# A nanobody against a MerR family regulator

The target was a MerR HTH family regulatory protein from Bacillales.

Target sequence: MKEWFSIIELAEKTNIPDTTVRRYISKFPNFFTHKGGSRSRRYEDTAVQVLVRIKNLFDEGYETDQVDSKLRNEFAVIIDDNNVVENDERVVTPTLATFEDMLEIKKALADQMEFNKLLLEKLNNQENYIKESLDKRDRQLMESLRTIQEEKKALVEVAASKDKPSFFQRLFGGSK

Starting nanobody, numbered sequentially along the chain: EVQLVESGGGLVQAGGSLRLSCVASGITISGSWMAWYRQPPGNERDWVATIGNKNPLYADSVKGRFTVSRDNAKNTLYLQMNSLEPEDTATYYCWDINRNIWGQGTLVTVSS

Folding the sequences together gives this model.
């Protein structure tokens, strides 16, 4: 069961005055997941980490815009506002990343999946090409061997014809 | 010059235990808010535990099984992990929240 804290409880846990906690949440509402109505609002346990970061950034002398930018890098995630009902209360998850940021991430993932798909197709095609090339080479070798044997047969027949006595040798009596 | 170095990760069977260490150099962690996060393979980094100057906070998925602690004399943050499950498989990172400094991570693999 996820713990949810009131502003007073957050102040106690972080040792940040409750008025300061209210001010930080008001200035940076997009970093705080909460549930409940305006009088009964409670915040997710991870709000402690956000509050500590905000306090330290202000202590270092950063201005509100700079703190906001740094928080976006540190806690940038997710998606749509996802209003999930939990224990019969509406949970409001702030939109930390813009809708455009989420679309960009989804697009990059889809592009990677498409690339992997194309790579697999290319590997399959190379495998088939190699198999076909080997089969073709084997057939060409067999045809070449067949052609060489027929040329050898023809040469043997021509040689046998040249060894036959000429017409005049037969007329004069081949004896010998 | 300032860094956090995690160690103690490895392969362990389900139901087993591991203790991770995060040694800080160049800074003193005794006054800092520190956290452990983990990144399961192919997933986003998840919060595990946070320790400051009061009682630690834990994610629901590890409450009762994991204990975060700090040894100021050794400038080291610990995460005691008991009753490990295959779902605990991840790279574990320590984080100095005050200074926004992360360690390099240590891999924990829990086999069934």
């Amino acid at each position: 069961m996820k713990e949810w804290f009131s502003i007073i409880e957050l102040a106690e846990k972080t040792n940040i005055p409750d008025t300061t906690v209210r001010r930080y949440i008001s200035k940076f509402p997009n970093f705080f997941t909460h549930k409940g109505g305006s009088r009964s609002r409670r915040y997710e346990d991870t709000a402690v980490q956000v509050l500590v970061r905000i306090k330290n950034l202000f202590d270092e002398g950063y201005e509100t815009d700079q703190v906001d930018s740094k928080l976006r890098n540190e806690f940038a995630v997710i998606i749509d506002d996802n209003n999930v009902v939990e224990n019969d209360e509406r949970v409001v998850t702030p939109t930390l990343a813009t809708f455009e940021d989420m679309l960009e991430i989804k697009k990059a993932l889809a592009d990677q999946m498409e690339f992997n798909k194309l790579l697999l197709e290319k590997l399959n095609n190379q495998e088939n090409y190699i198999k076909e090339s080997l089969d073709k080479r084997d057939r060409q070798l067999m045809e070449s061997l067949r052609t060489i044997q027929e040329e050898k047969k023809a040469l043997v027949e021509v040689a046998a014809s040249k060894d036959k006595p000429s017409f005049f040798q037969r007329l004069f009596g081949g004896s010998k | 010059e300032v860094q956090l170095v995690e160690s103690g990760g490895g392969l362990v069977q389900a139901g087993g235990s591991l203790r991770l260490s995060c040694v800080a150099s160049g800074i003193t962690i005794s006054g800092s808010w520190m956290a452990w996060y983990r990144q399961p393979p192919g997933n986003e980094r998840d919060w595990v535990a946070t320790i400051g100057n009061k009682n630690p906070l834990y994610a629901d998925s590890v409450k009762g099984r994991f204990t975060v602690s700090r040894d100021n004399a050794k400038n080291t943050l610990y995460l005691q992990m008991n009753s490990l499950e295959p779902e605990d498989t991840a790279t574990y990172y320590c984080w100095d929240i005050n200074r926004n400094i992360w360690g390099q991570g240590t891999l924990v693999t829990v086999s069934s």

All structures and effects described here were computed, not measured, and real binding may differ.

## CDR1 and the CDR3 loop

The first candidate had methionine in place of the binder's Trp33, a CDR1 residue that lay against the target's Lys13, Thr14, Val48 and Val52. It was predicted to bind worse than the starting design, which served as the reference until a candidate improved on it. No reliable complex emerged, but the broad indole ring may have provided support that a slender methionine could not supply in this setting.

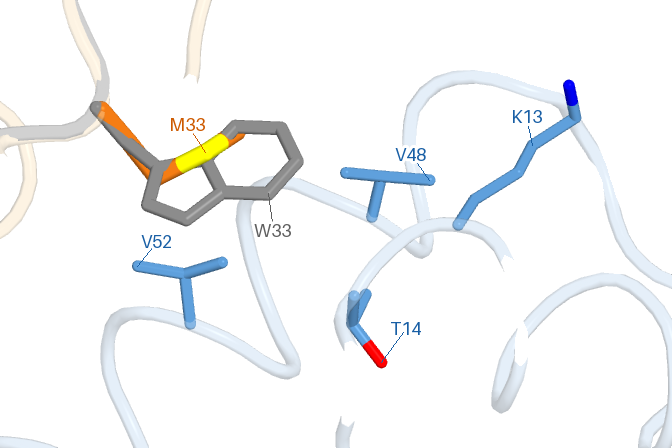
Methionine in place of Trp33, overlaid on the reference pose, with the old side chain gray, the new one orange and target Lys13, Thr14, Val48 and Val52 blue. Here and below, any dashes link polar atoms that lie close in one sampled model; a bond that most other predictions lack is treated as absent in the text.

In CDR3, glutamate went in place of Ile97, which touched the target's Gln49, Val52 and Arg53 and hydrogen-bonded to that arginine through its backbone. The predicted effect was negative, and the binder's placement became uncertain. Although an arginine was close, burying a carboxylate beside a valine probably cost more than charge pairing could repay.

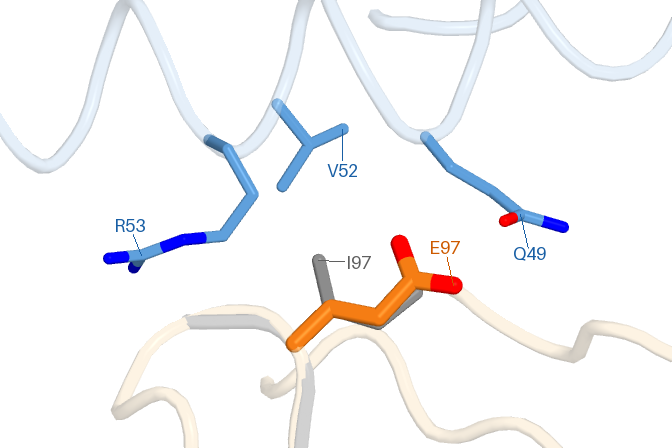
Glutamate in place of Ile97, overlaid on the reference pose beside target Gln49, Val52 and Arg53.

A double swap put leucine in place of Arg99 and tryptophan in place of Asn100. The arginine had only grazed target Arg53, while the asparagine rested against target Glu74 and hydrogen-bonded to it. The pair was computed to be unfavorable. It gave no dependable pose, and the cost of trading two polar side chains for hydrophobic ones could not be divided between them.

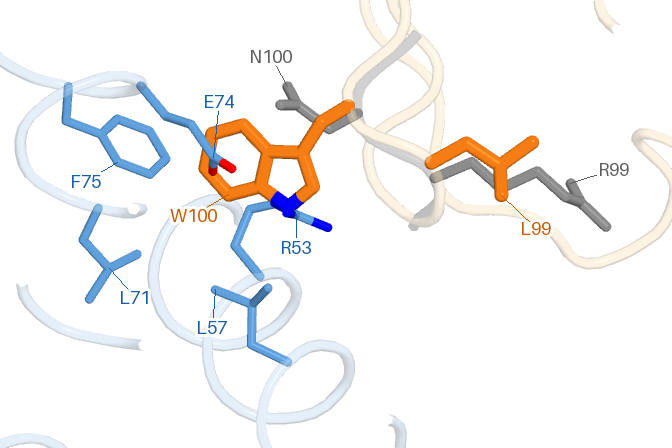
Leucine in place of Arg99 and tryptophan in place of Asn100, on the reference pose with target Arg53, Leu57, Leu71, Glu74 and Phe75.

Threonine was tried in place of Asn98, which touched target Asn56 and made a hydrogen bond from its backbone to target Arg53. This candidate was predicted to bind worse, and its contacts could not be assigned. A backbone bond can survive a swap in principle, so the shape or amide group of asparagine may have helped to position the loop.

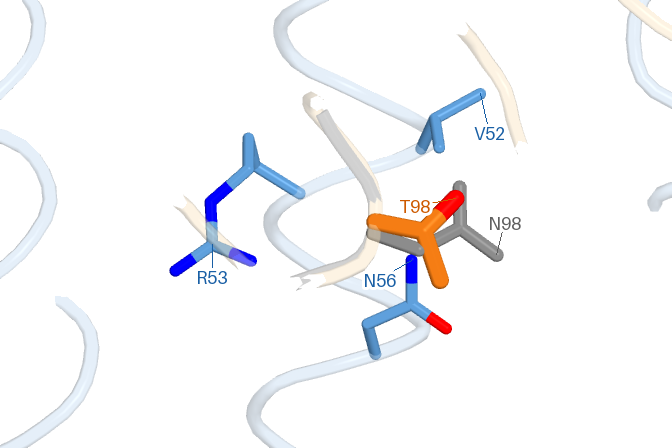
Threonine in place of Asn98, superimposed on the reference pose near target Val52, Arg53 and Asn56.

Next came aspartate in place of Asn100, the hydrogen-bond partner of target Glu74. The swap was computed to be unfavorable and left the binding geometry unresolved. Aspartate nearly matches asparagine in shape, but its side chain is negative and normally cannot donate a hydrogen bond, so repulsion from the glutamate was a likely cause.

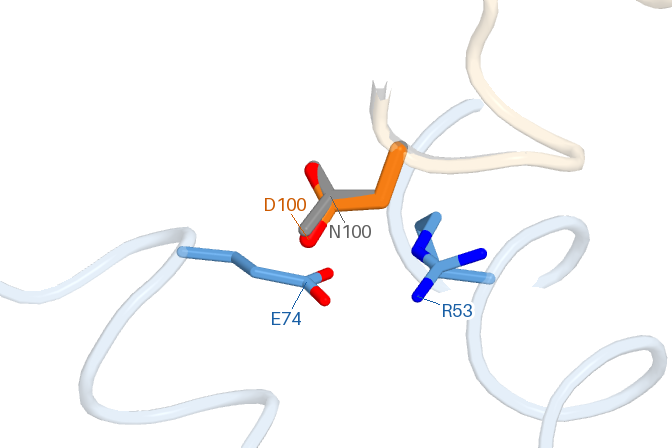
Aspartate in place of Asn100, on the reference pose with target Arg53 and Glu74.

Another candidate combined valine in place of Ile97 with leucine in place of Asn100. The former position met the target's Gln49, Val52 and Arg53, and the latter its Glu74. The predicted effect was negative, with no trustworthy arrangement of the two chains. Valine offers less nonpolar surface and leucine has no side-chain hydrogen-bond donor, so either swap, or both, could have been responsible.

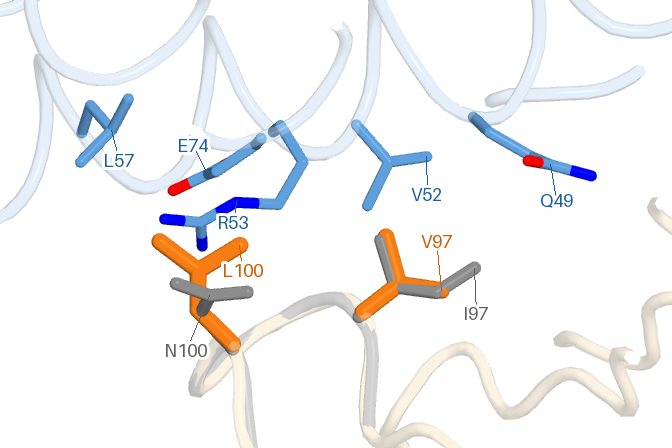
Valine in place of Ile97 and leucine in place of Asn100, on the reference pose with target Gln49, Val52, Arg53, Leu57 and Glu74.

## The CDR2 edge and the other loops

In CDR2, aspartate was put in place of the binder's Asn53, which had no consistent contact with the target. The candidate was predicted to bind better and became the reference. The aspartate found no regular partner either, so the contacts did not explain the gain. Longer-range attraction to target Lys13 was one possibility.

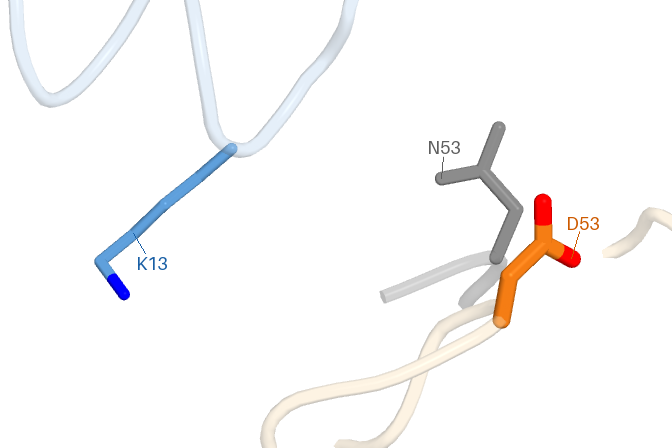
Aspartate in place of the binder's Asn53, shown with target Lys13.

With Asp53 retained, threonine went in place of Asn55, another residue without a lasting hold on the target. The predicted effect was positive, and the swap was carried forward. Threonine showed no persistent contact at this stage. Its branched side chain may have altered the loop's preferred shape, though nothing at the interface established this.

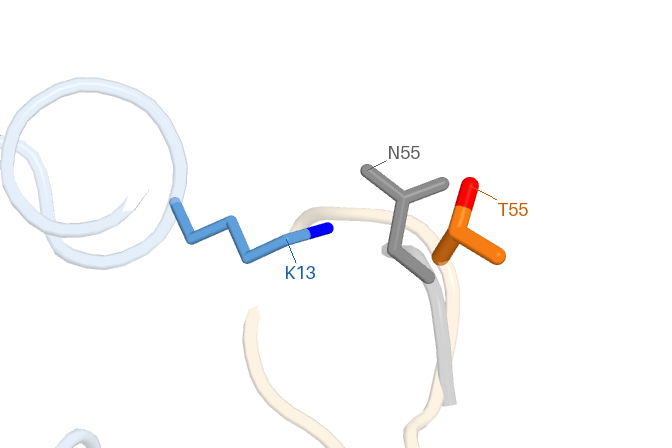
Threonine in place of Asn55, shown with target Lys13.

Serine was then tried in place of Asn98, the CDR3 residue that met the target's Arg53 and Asn56. This was computed to be strongly unfavorable, and the binder could not be placed with confidence. Serine and threonine had now both fallen short here, suggesting that a short hydroxyl side chain, branched or not, was a poor substitute for the amide.

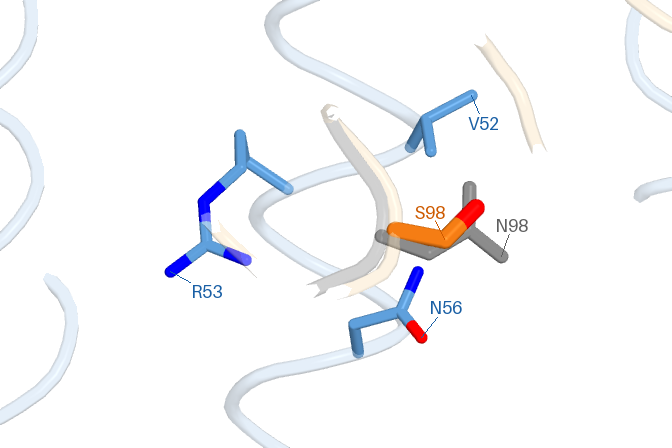
Serine in place of Asn98, overlaid on the reference pose near target Val52, Arg53 and Asn56.

The next candidate carried methionine in place of Trp33 and leucine in place of Pro56. The tryptophan had covered the target's Lys13, Thr14, Val48 and Val52, whereas the proline had no stable contact. Together the swaps were computed to be favorable, and both entered the reference.

Met33 touched just the two valines, and Leu56 found no steady partner. Elsewhere, the binder's Thr55 gained a hydrogen bond to the backbone of target Lys13, and its Leu57 came against target Asp45. Hydrogen bonds that the previous reference had made, from Asp53 to target Asn15 and from Lys54 to the backbone of target Glu12, disappeared. Methionine alone had been computed to be unfavorable in the starting design, so either its effect depended on the altered CDR2 or Leu56 outweighed its cost. A smaller residue at 33 and removal of the rigid proline may together have let CDR2 settle differently.

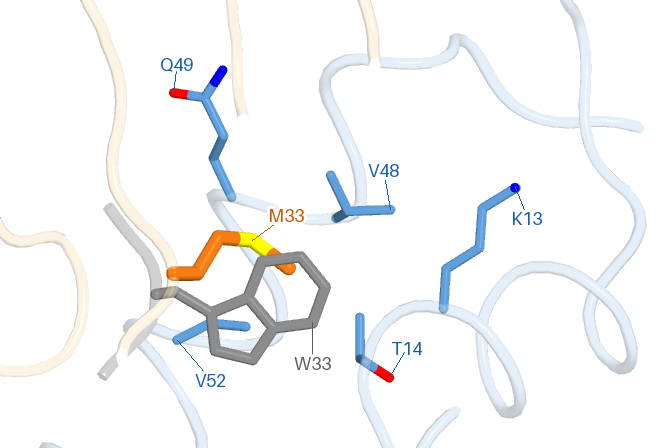
Methionine in place of Trp33, with target Lys13, Thr14, Val48, Gln49 and Val52.

Valine was introduced in place of both Met33, which touched target Val48 and Val52, and Trp95, which lay against target Arg53 and Phe75. The candidate was predicted to bind much worse. Val33 reached only Val52, and Val95 kept no regular contact. The binder's Ile97 lost both its packing and its backbone hydrogen bond with Arg53, although Asn98 gained a contact with Val52. The short side chains probably left the interface underfilled, but their separate shares were unclear.

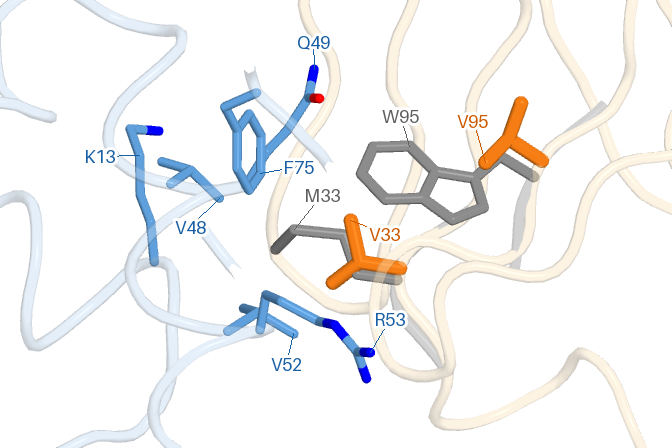
Valine in place of both Met33 and Trp95, with target Lys13, Val48, Gln49, Val52, Arg53 and Phe75.

## Around the target's Lys13 and Glu74

Aspartate went in place of Thr55, which now hydrogen-bonded to the backbone of target Lys13. The predicted effect was strongly negative, and no well-defined complex was obtained. If the threonine hydroxyl had been donating to a backbone carbonyl, a carboxylate would have set two acceptors face to face, whatever its attraction to the lysine's charge.

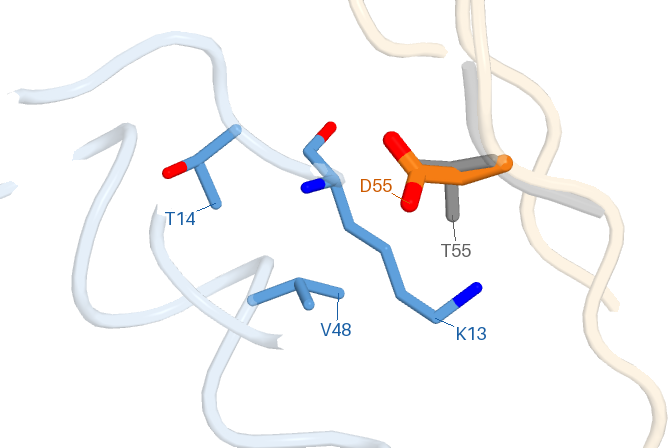
Aspartate in place of Thr55, superimposed on the reference pose near target Lys13, Thr14 and Val48.

Tryptophan in place of Asn100 was then tested alone. In this reference the asparagine touched target Arg53 and Glu74 and hydrogen-bonded to the latter. The candidate was predicted to bind far worse, with its orientation on the target in doubt. The large ring probably could not reproduce the fit of a small neutral amide, a reading consistent with the candidates that had aspartate or leucine here.

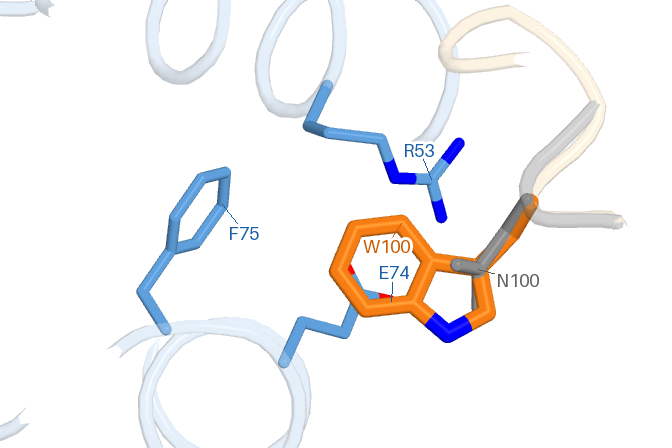
Tryptophan in place of Asn100, on the reference pose with target Arg53, Glu74 and Phe75.

Histidine was put in place of Lys54, which only brushed the target's Glu12, Lys13 and Asn15. Predicted binding was essentially unchanged, and the reference kept its lysine. The histidine did settle against Lys13 and Asn15, but closer contact at this polar edge apparently brought little net benefit.

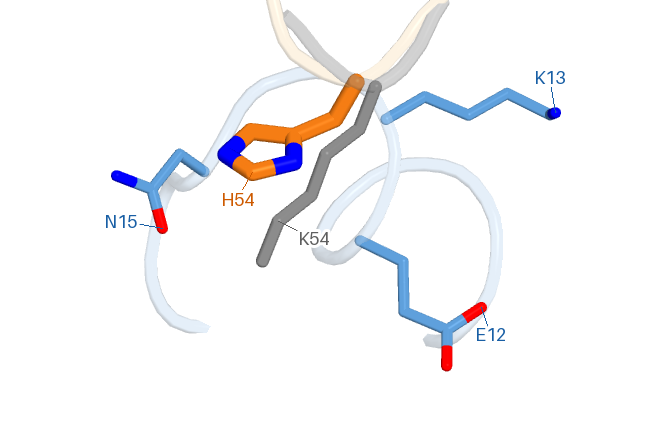
Histidine in place of Lys54, with target Glu12, Lys13 and Asn15.

## Beside the target's phenylalanines

Arginine was tried in place of the binder's Leu57, which rested against target Phe5 and Asp45. The swap was computed to be highly unfavorable and yielded no pose firm enough to interpret. A salt bridge to the aspartate was conceivable, but the site seemingly depended more on compact nonpolar packing than on complementary charge.

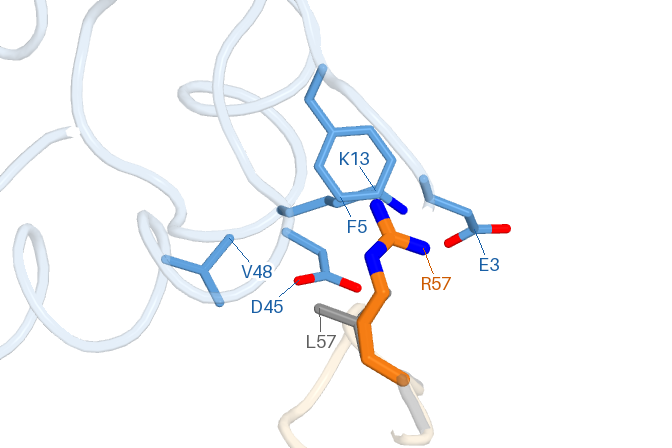
Arginine in place of the binder's Leu57, overlaid on the reference pose with target Glu3, Phe5, Lys13, Asp45 and Val48.

Leucine went in place of Trp95, the CDR3 residue lying against target Arg53 and Phe75. The predicted effect was large and negative. Leu95 made no sustained contact, Ile97 lost its packing and backbone hydrogen bond with Arg53, and the framework's Trp47 parted from target Thr46. The same Ile97 contacts had vanished in the candidate with Val95, suggesting that the indole both reached the phenylalanine and held the arginine where CDR3 could engage it.

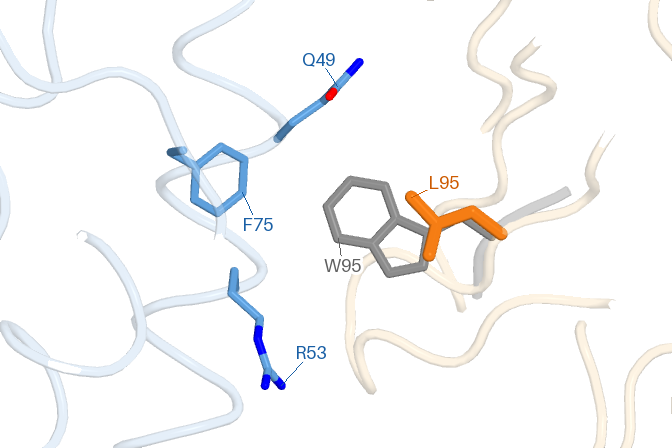
Leucine in place of Trp95, with target Gln49, Arg53 and Phe75.

## The interface as a whole

The best design carried methionine in place of Trp33, aspartate in place of Asn53, threonine in place of Asn55 and leucine in place of Pro56. It was predicted to bind far better than the starting nanobody, with moderate confidence in the modelled interface.

Final sequence: EVQLVESGGGLVQAGGSLRLSCVASGITISGSMMAWYRQPPGNERDWVATIGDKTLLYADSVKGRFTVSRDNAKNTLYLQMNSLEPEDTATYYCWDINRNIWGQGTLVTVSS

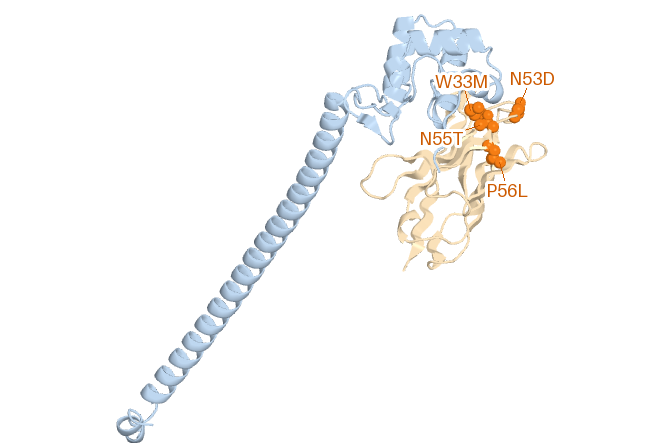
The final complex, with the target pale blue, the binder pale orange and the side chains that differ from the start as orange spheres.

The predictions favored keeping CDR3 intact. That meant a large aromatic at 95 against target Arg53 and Phe75, isoleucine at 97 against target Gln49, Val52 and Arg53, and neutral amides at 98 and 100 beside target Asn56 and Glu74. The backbones of residues 97 and 98 both hydrogen-bonded to Arg53. Framework residues, which were never varied, also carried the modelled interface: Tyr37 and Thr50 hydrogen-bonded to target Gln49, Trp47 covered target Asp45 and Thr46, and Asp60 and Lys63 held the target's N-terminal backbone.

Every computed gain involved a CDR2 position that initially lacked steady contact. The favored combination had aspartate at 53, threonine at 55 to meet the backbone of target Lys13, and leucine retained at 57 beside target Phe5. Methionine at 33, over target Val48 and Val52, was favored only in company with Leu56 and the earlier CDR2 swaps. The predictions argued against shrinking Trp95, replacing Asn98 with a short hydroxyl residue, enlarging Asn100, and placing acids at 55, 97 or 100 or arginine at 57, even where an opposite charge lay nearby on the target.